Fitting a nanobody to a cyanobacterial GNAT-family acyltransferase

The surface this nanobody covers combines a glycine-rich loop, an arginine and a patch of leucine and valine side chains. It belongs to a putative GNAT-family N-acyltransferase from Cyanophyceae. All structures and binding outcomes here come from computation, and none has been measured.

The target sequence, possibly one domain of the protein: MSNLIIKIADLPEEFPAIAAIRKSVFQEEQGVDPALEFDGKDELSQHLIAYLDQKAVGTTRIRYLDEKTAKIERLAVLSTARGQGIGKKIMENALQIIASKNVREVVIHAQESVKVLYQKLNFVEEGEIFEEAEILHVKMRKIFYLE

The starting nanobody: QVQLVESGGGSVQAGGSLRLSCAASGNTGGFSAYGWFRQAPGKEREGVAALDIEFDVTYYADSVKGRFTVSLDNAKNTVYLQMNSLKPEDTALYYCAATSPFIFFDVFRPSNYDYWGQGTQVTVSA

Computed backbone of the complex, before any changes:
């Protein structure tokens, strides 16, 4: 039986594992420019890390934009661990952590083609579609006290 | 080596139903999505339905919404396409496909899928 643990990462000690996951998923698999992917915001952010059978396999980054709003970004799961719902569980844990901090709203920038995924997590489309790296995106928002 | 095998195709009159199956075998760990595609004679291959396994989200082409249902039996590594209220326009060779990308991909773009079955014919007579 697989053992999955999702926790707030201990920085700086766990950041090398986080960086390795993000490099594999965003840079190597998706071709994202390293300078755009590592944008200088990681040190002031909160990070989640997921371990499957003691191996680091997933991560996301939470940025607290102000007292009322957080942003979730950089959701990634290694290809070897996909198909097991780990990405969903990381998002659910991130939302619980944010809610526990009396933060009212969570925002994301979703690729338009996958917005249904975030709608299932009760995010709502907000504003106009915009283009980043030649891919269409839409801002989405979840408000906790309206759940 | 990954292998996808479709079955359940056949001939049916308009208004009828068919259930397609796609059995996946080999090293199938790490698939994040299954897709059903179809290709009618003289037409380009088009996406019909897809299942994102990681988030348990289904997608449907507008032409089949409300008539087709995609599902997965994870224990058997078998994905199904239940096709109801079939129309002559649904006549095509139907393909199962699988891929491993984590989010940020178009589920109906054939080039995003790494593995393909041989196809099963569905013929719907008026």
């Amino acid at each position: 039986m697989s053992n999955l643990i999702i926790k707030i990462a201990d920085l700086p000690e766990e950041f090398p594992a986080i960086a390795a996951i993000r490099k594999s998923v965003f840079q190597e698999e998706q071709g994202v420019d390293p300078a755009l992917e590592f944008d200088g915001k990681d040190e002031l952010s909160q990070h989640l890390i997921a371990y499957l059978d003691q191996k680091a396999v997933g991560t996301t980054r939470i940025r607290y934009l102000d007292e009322k709003t957080a942003k979730i970004e950089r959701l990634a799961v290694l290809s070897t661990a996909r198909g097991q719902g780990i990405g969903k569980k990381i998002m659910e844990n991130a939302l619980q952590i944010i809610a526990s901090k009396n933060v009212r709203e969570v925002v994301i920038h979703a690729q338009e083609s996958v917005k249904v995924l975030y709608q299932k997590l009760n995010f709502v489309e907000e504003g106009e579609i915009f283009e980043e790296a030649e891919i269409l995106h839409v801002k989405m928002r979840k408000i906790f006290y309206l759940e | 080596q990954v292998q996808l095998v479709e079955s359940g195709g056949g001939s049916v009159q308009a208004g009828g139903s068919l259930r397609l199956s796609c059995a996946a075998s080999g090293n199938t760990g790490g698939f994040s999505a299954y897709g059903w595609f179809r290709q009618a004679p003289g037409k380009e291959r088009e996406g019909v339905a897809a299942l994102d396994i990681e988030f348990d989200v289904t997608y449907y082409a507008d032409s089949v919404k409300g008539r087709f249902t995609v599902s997965l039996d994870n224990a058997k590594n078998t994905v199904y396409l239940q096709m109801n209220s079939l129309k002559p326009e649904d006549t095509a060779l139907y393909y199962c496909a699988a891929t491993s990308p984590f989010i940020f991909f178009d589920v109906f773009r054939p080039s995003n899928y790494d593995y393909w079955g041989q196809g099963t014919q569905v013929t719907v007579s008026a």

Numbering runs sequentially along each chain and follows no antibody scheme. At the start, the binder's CDR1 meets target R82, CDR2 lies across target G83 to K88 and reaches V116 and L117, and CDR3 contacts target L75 to V77, R82 and Q111. Edits always refer to the binder, and each variant is built on and compared with the incumbent, the best design so far.

What does G30E do in CDR1? It is predicted to be very harmful. The glycine only grazes target S79 and R82, and with glutamate the binder has no reliable docked position. A nearby arginine might seem to invite an acid, but this spot may lack room or need glycine's flexible backbone.

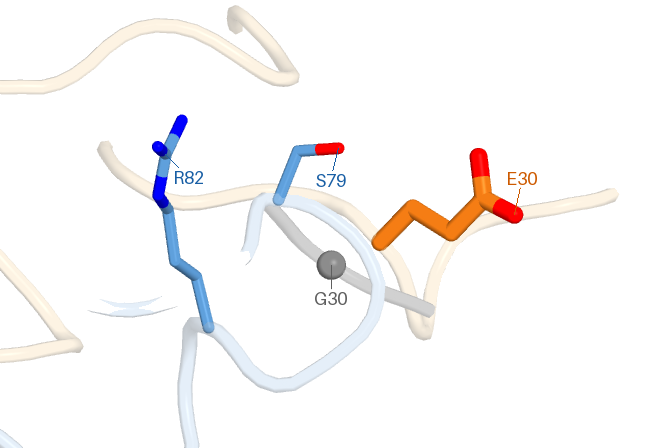
G30E near target S79 and R82, with the old side chain in gray, the new one in orange and target residues in blue. The close-ups each come from a single predicted structure, whose polar contacts are dashed; the description keeps to bonds found in a majority of the models.

How does P101L+I103P fare in CDR3? The pair is predicted to be neutral, and the incumbent stays. Position 101 remains on the fringe of target R82. Position 103 trades its packing against target L75 for a light touch on L117, and binder F102 loses target G87. Those contacts appear dispensable or compensated.

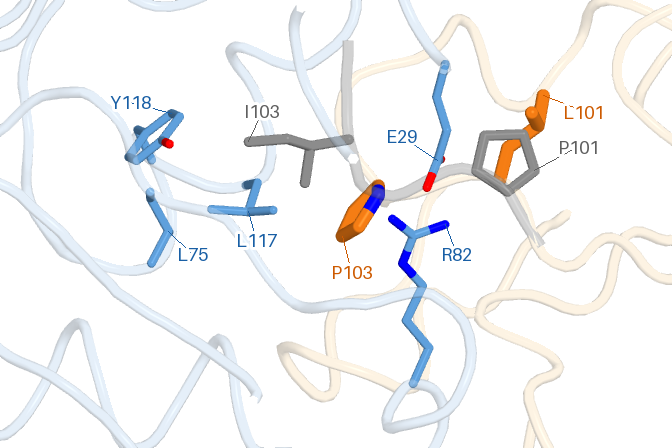
P101L+I103P beside target E29, L75, R82 and L117.

What happens with E54D+P101L+I103P+F105T? The modelled interaction gets stronger, and all four edits are kept. In CDR2, E54 hydrogen-bonds to the target backbone at G83, I86 and G87, whereas the shorter D54 bonds to G83, Q84 and G85. Glycine-rich loops often offer backbone NH groups that can cradle a carboxylate. In CDR3, T105 hydrogen-bonds to target Q111 and rests against V114, both of which phenylalanine only skimmed. Binder D106 also gains a hydrogen bond to target S113. Since P101L+I103P was neutral, the gain probably involves E54D, F105T or both.

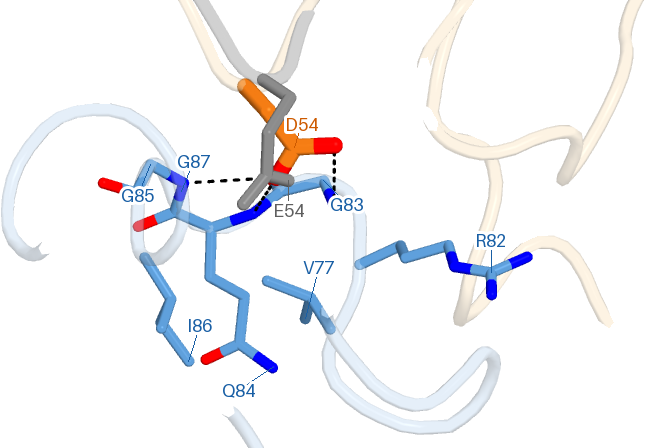
E54D at the target segment from R82 to G87.

Can leucine stand in for an aromatic ring, as in F102L? The variant ranks far lower. Binder F102 lies against target L75, A76, V77 and R82, and its backbone hydrogen-bonds to Q30. With leucine no convincing complex emerges, suggesting that hydrophobicity alone is insufficient here.

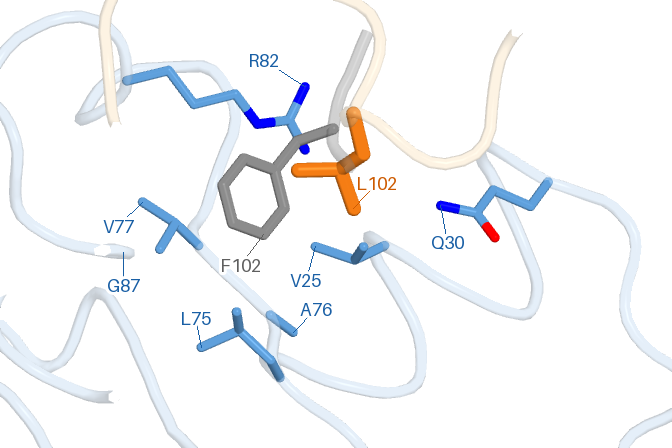
F102L among target Q30, L75, A76, V77 and R82.

Where does D54E+F104I rank? It ranks lower than the incumbent. Glutamate returns to its earlier backbone partners, target G83, I86 and G87, while CDR3 position 104 brushes target V114 with either side chain. Binder D106 loses its bond to target S113. Aspartate may suit the loop better, though F104I could share the blame.

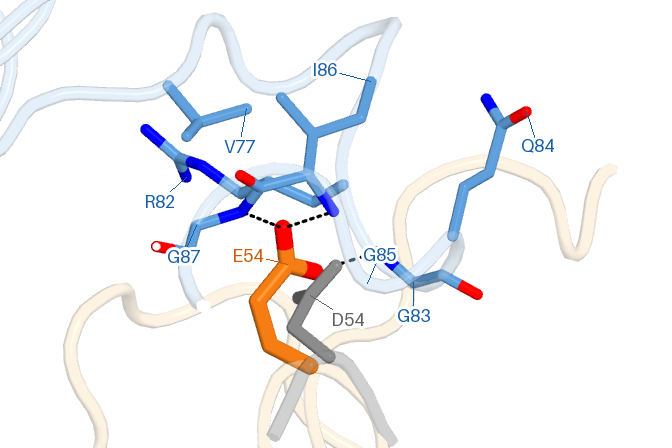
D54E against target R82 to G87.

What comes of G30N+D54E+P103S+V107T? The combination is predicted to bind more weakly. N30 settles against target T80, E54 shifts as before, S103 stays at the edge of target Q30, and T107 drifts off target V114. Also lost are the backbone bond from binder F31 to target G83, the packing of T105 against target Q111, and the bond from D106 to target S113. This again points toward aspartate at 54 without isolating it.

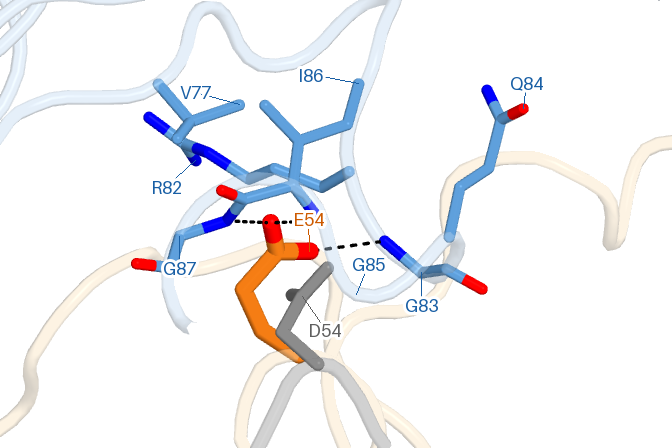
D54E beside target G83, Q84, G85, I86 and G87.

How does the interface respond to S32R+F104L? The pair is predicted to be strongly deleterious, leaving the binder without a dependable placement. The small S32 of CDR1 sits against target R82, so an arginine there could bring both crowding and charge repulsion. F104 only brushes target V114, but its replacement may matter too.

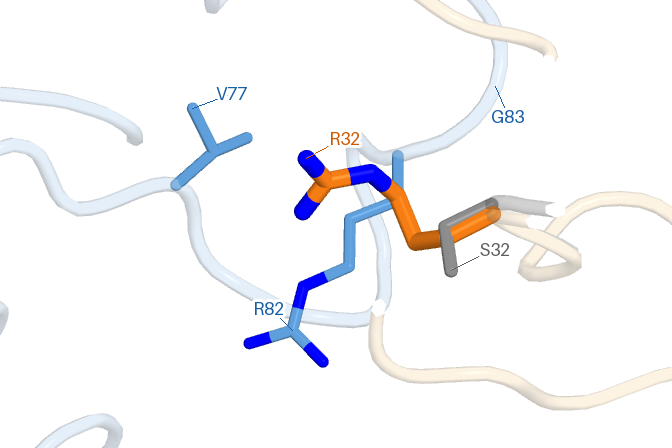
S32R, laid onto the incumbent's pose, near target V77, R82 and G83.

What is the effect of F102Y+V107I in CDR3? The modelled interaction gets much weaker, and the pose becomes uncertain. Tyrosine adds a hydroxyl to the ring lying against target L75, A76 and V77, where it may find neither space nor a partner. V107 has only slight contact with target V114, so position 102 is the likelier but unproven cause.

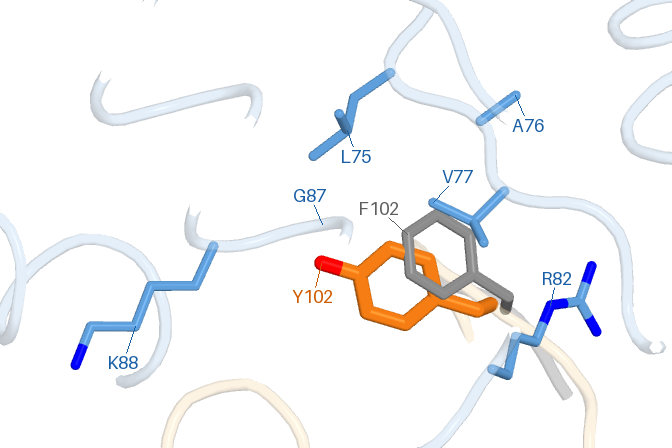
F102Y near target L75, A76, V77 and R82.

Where does G30V+D106N land? It ranks far lower, with no trustworthy binding arrangement. Binder D106 hydrogen-bonds to target S113 through both backbone and side chain, and asparagine removes its charge. Valine puts a branched side chain where glycine skims target S79 and R82. Either could be responsible, and no replacement of G30 so far has been part of a gain.

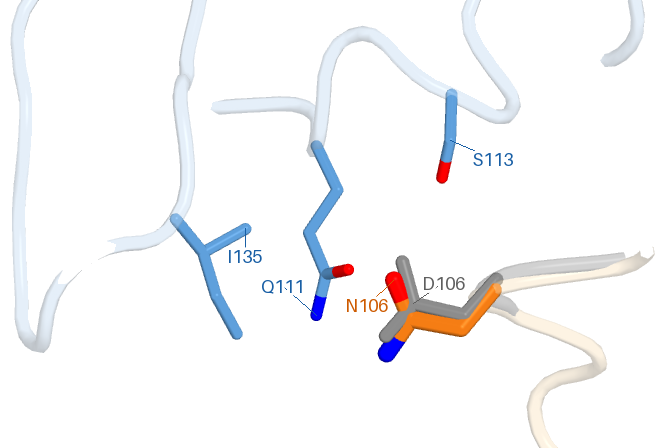
D106N near target Q111, S113 and I135.

What follows from D54P+F55I+Y59M+L101I? The set is predicted to be very harmful, and no clear pose remains. Proline removes the carboxylate that holds the target's glycine-rich loop. The other CDR2 edits remove the F55 ring from target L75, G87, K88, M91 and L117, and the Y59 ring from target V114 and V116. L101 is peripheral. With so much altered, the loss cannot be assigned to one edit.

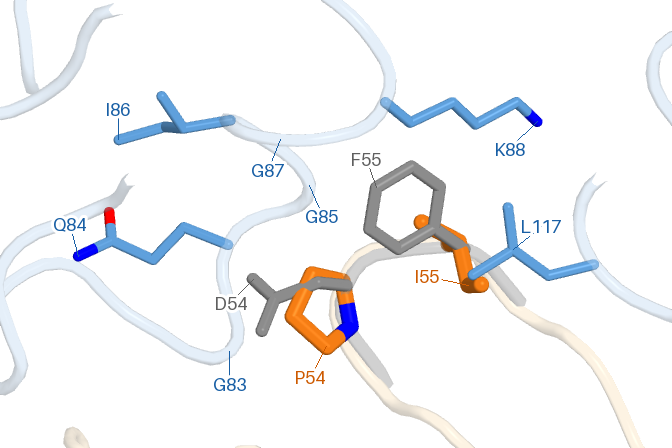
D54P+F55I, laid onto the incumbent's pose, along target G83 to K88 and L117.

How does CDR1 take G29I+F31L? The pair is predicted to be beneficial and joins the incumbent. I29 lightly touches target T80, where glycine made no lasting contact, and L31 preserves the backbone hydrogen bond to target G83. Such small contact changes do not explain the gain well.

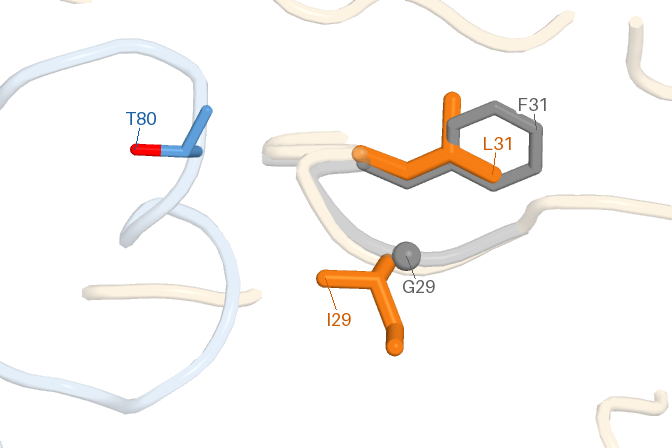
G29I+F31L near target T80.

What if F104G removes a CDR3 side chain altogether? The variant is predicted to bind far more weakly, and its position on the target is unresolved. F104 only grazes target V114, so direct contact hardly accounts for this. The ring may support the loop's shape in this incumbent.

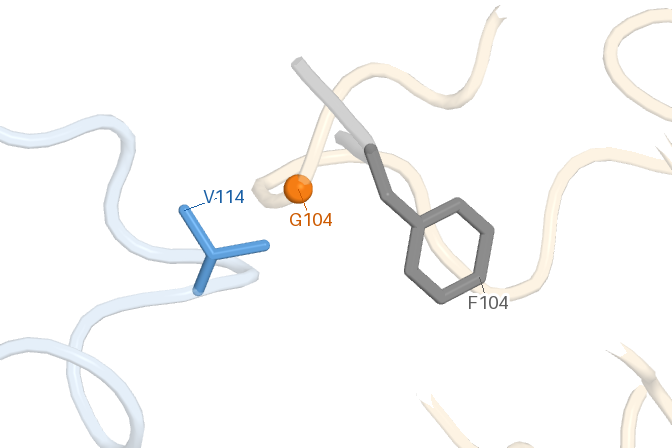
F104G, laid onto the incumbent's pose, near target V114.

What does F102P do at the same loop? It is predicted to be helpful and is carried forward. Proline gives up phenylalanine's contacts with target L75, A76 and V77 and its backbone bond to Q30, lying instead against E29, Q30 and R82. Binder S100 gains hydrogen bonds to target R82 and the S79 backbone, and D54 closes on target G85, while T105 and D106 loosen their hold. Proline restricts the backbone, so it may favor a different loop arrangement that leucine and tyrosine do not. In the new incumbent, P103 lies against target L75, and F104 against L75, L117 and Y118.

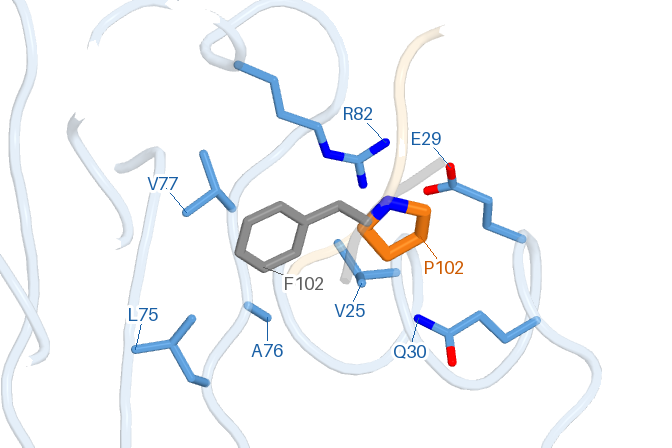
F102P among target E29, Q30, L75, V77 and R82.

How does V57D+Y59H+P103Y+F104I compare? It ranks far lower and yields no credible complex. In CDR2, V57D puts a charge against target V116 and L117, albeit near K120, and Y59H sets a smaller, more polar ring against V114 and V116. The CDR3 edits reshape both residues covering target L75. Disruption of this hydrophobic surface is a plausible shared cause.

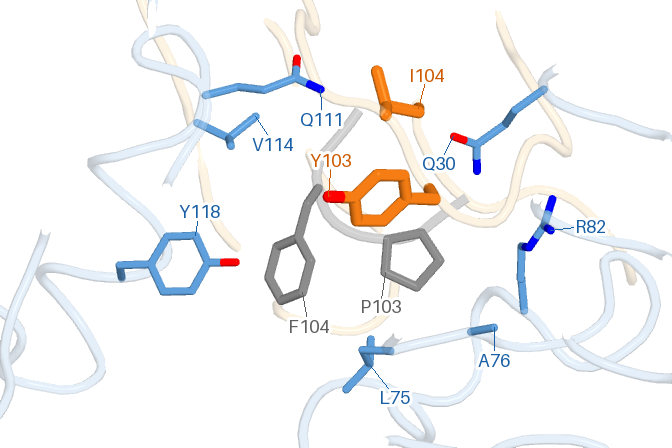
P103Y+F104I, laid onto the incumbent's pose, near target Q30, L75, V114 and Y118.

What does F104G+D114K do? The modelled interaction gets stronger, and both edits are retained. G104 only skims target Q111, V114, L117 and Y118, while the backbone of binder D106 gains a hydrogen bond to target Q111. Binder position 114, in CDR3, has no stable target contact before or after. F104G alone was very harmful earlier, so context matters: glycine may suit the loop once P102 is present, or D114K may act indirectly through charge or loop structure.

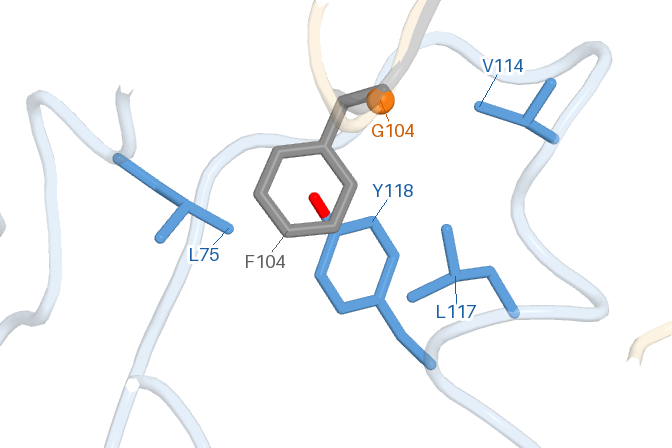
F104G beside target L75, V114, L117 and Y118.

What is the result of V107P+F108L, further along CDR3? This variant ranks higher and becomes the incumbent. Position 107 still just reaches target V114, position 108 stays clear of the target, and D106 loses its backbone bond to target Q111. The contacts do not explain the improvement, though proline might steady the loop.

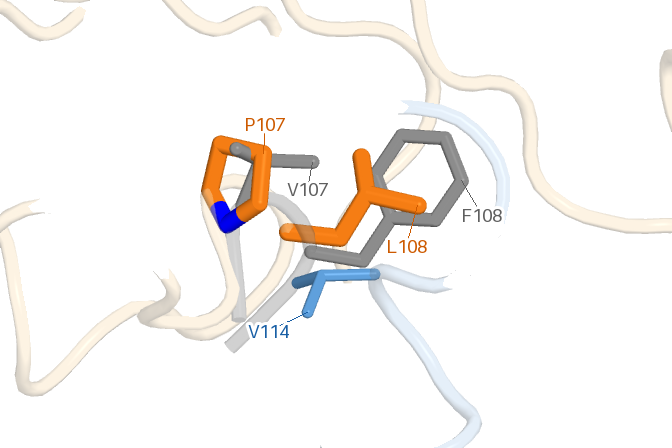
V107P+F108L near target V114.

What happens to CDR2 with F55V? The edit is predicted to be strongly deleterious. Phenylalanine lies against target G87, K88 and L117, and valine keeps only G87 and L117. Binder D54 loses its packing against target G83 and G85, and D56 loses its backbone bond to target K120. Target K88 gains a backbone bond with D54 and a salt bridge with D56, but these do not compensate. The large ring probably seats the whole loop.

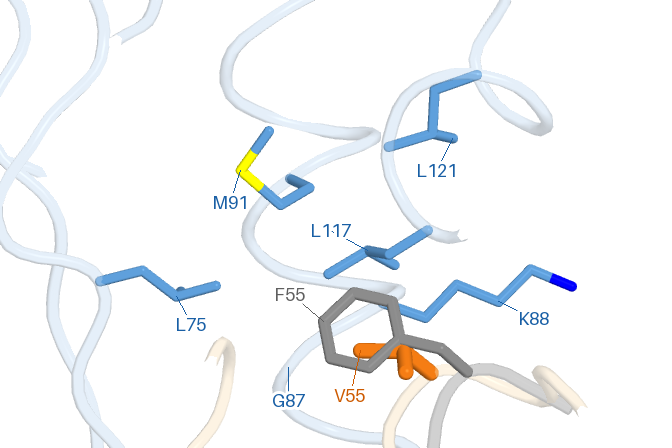
F55V among target L75, G87, K88, M91 and L117.

How does I29G+T99G+T105S+P107L fare? It is predicted to bind more weakly. G29 brushes target R82 instead of T80, and CDR3 position 99 remains out of contact. S105 loses a light touch on target Q30, and L107 leaves target V114. Binder P102 gains target V25, but D106 loses its hydrogen bond to target S113. Adding glycines and removing a proline may make the loops too flexible.

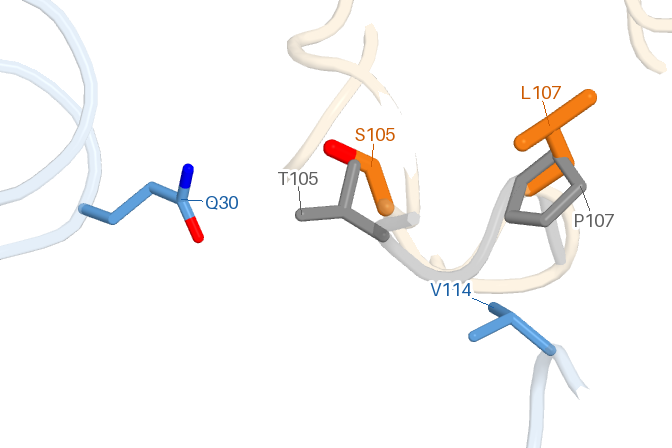
T105S+P107L near target Q30 and V114.

The best design overall is therefore the incumbent reached with V107P+F108L. It ranks far higher than the start, has a confidently predicted interface, and carries G29I+F31L+E54D+P101L+F102P+I103P+F104G+F105T+V107P+F108L+D114K.

Its sequence: QVQLVESGGGSVQAGGSLRLSCAASGNTIGLSAYGWFRQAPGKEREGVAALDIDFDVTYYADSVKGRFTVSLDNAKNTVYLQMNSLKPEDTALYYCAATSLPPGTDPLRPSNYKYWGQGTQVTVSA

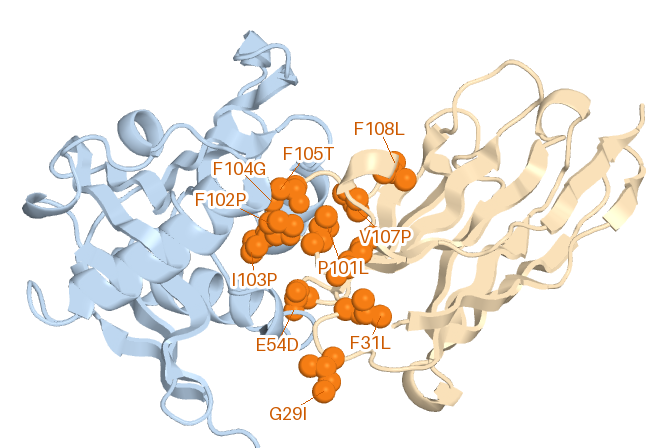
The final complex, with the target in pale blue, the binder in pale orange and side chains that differ from the start as orange spheres.

The predictions favor a binder whose CDR2 offers a short carboxylate, D54, to the target backbone from G83 to G85, and a large aromatic ring, F55, to target G87, K88 and L117. Beside them, V57 and Y59 cover target V114, V116 and L117 with hydrophobic surface. Around target R82, the favored residues are the small S32 and S100, the latter making hydrogen bonds. In CDR3, P102 meets target Q30 and R82, P103 covers target L75 and V77, and D106 hydrogen-bonds to target S113.

The clearest things to avoid, by these predictions, are glutamate at binder position 30, valine at 55, leucine at 102, and glycine at 104 without the later accompanying edits. Combined edits also caution against glutamate or proline at 54, arginine at 32, aspartate at 57, tyrosine at 102 and asparagine at 106. Contacts alone are an incomplete guide, because residues that scarcely reach the target can still shift the predicted binding.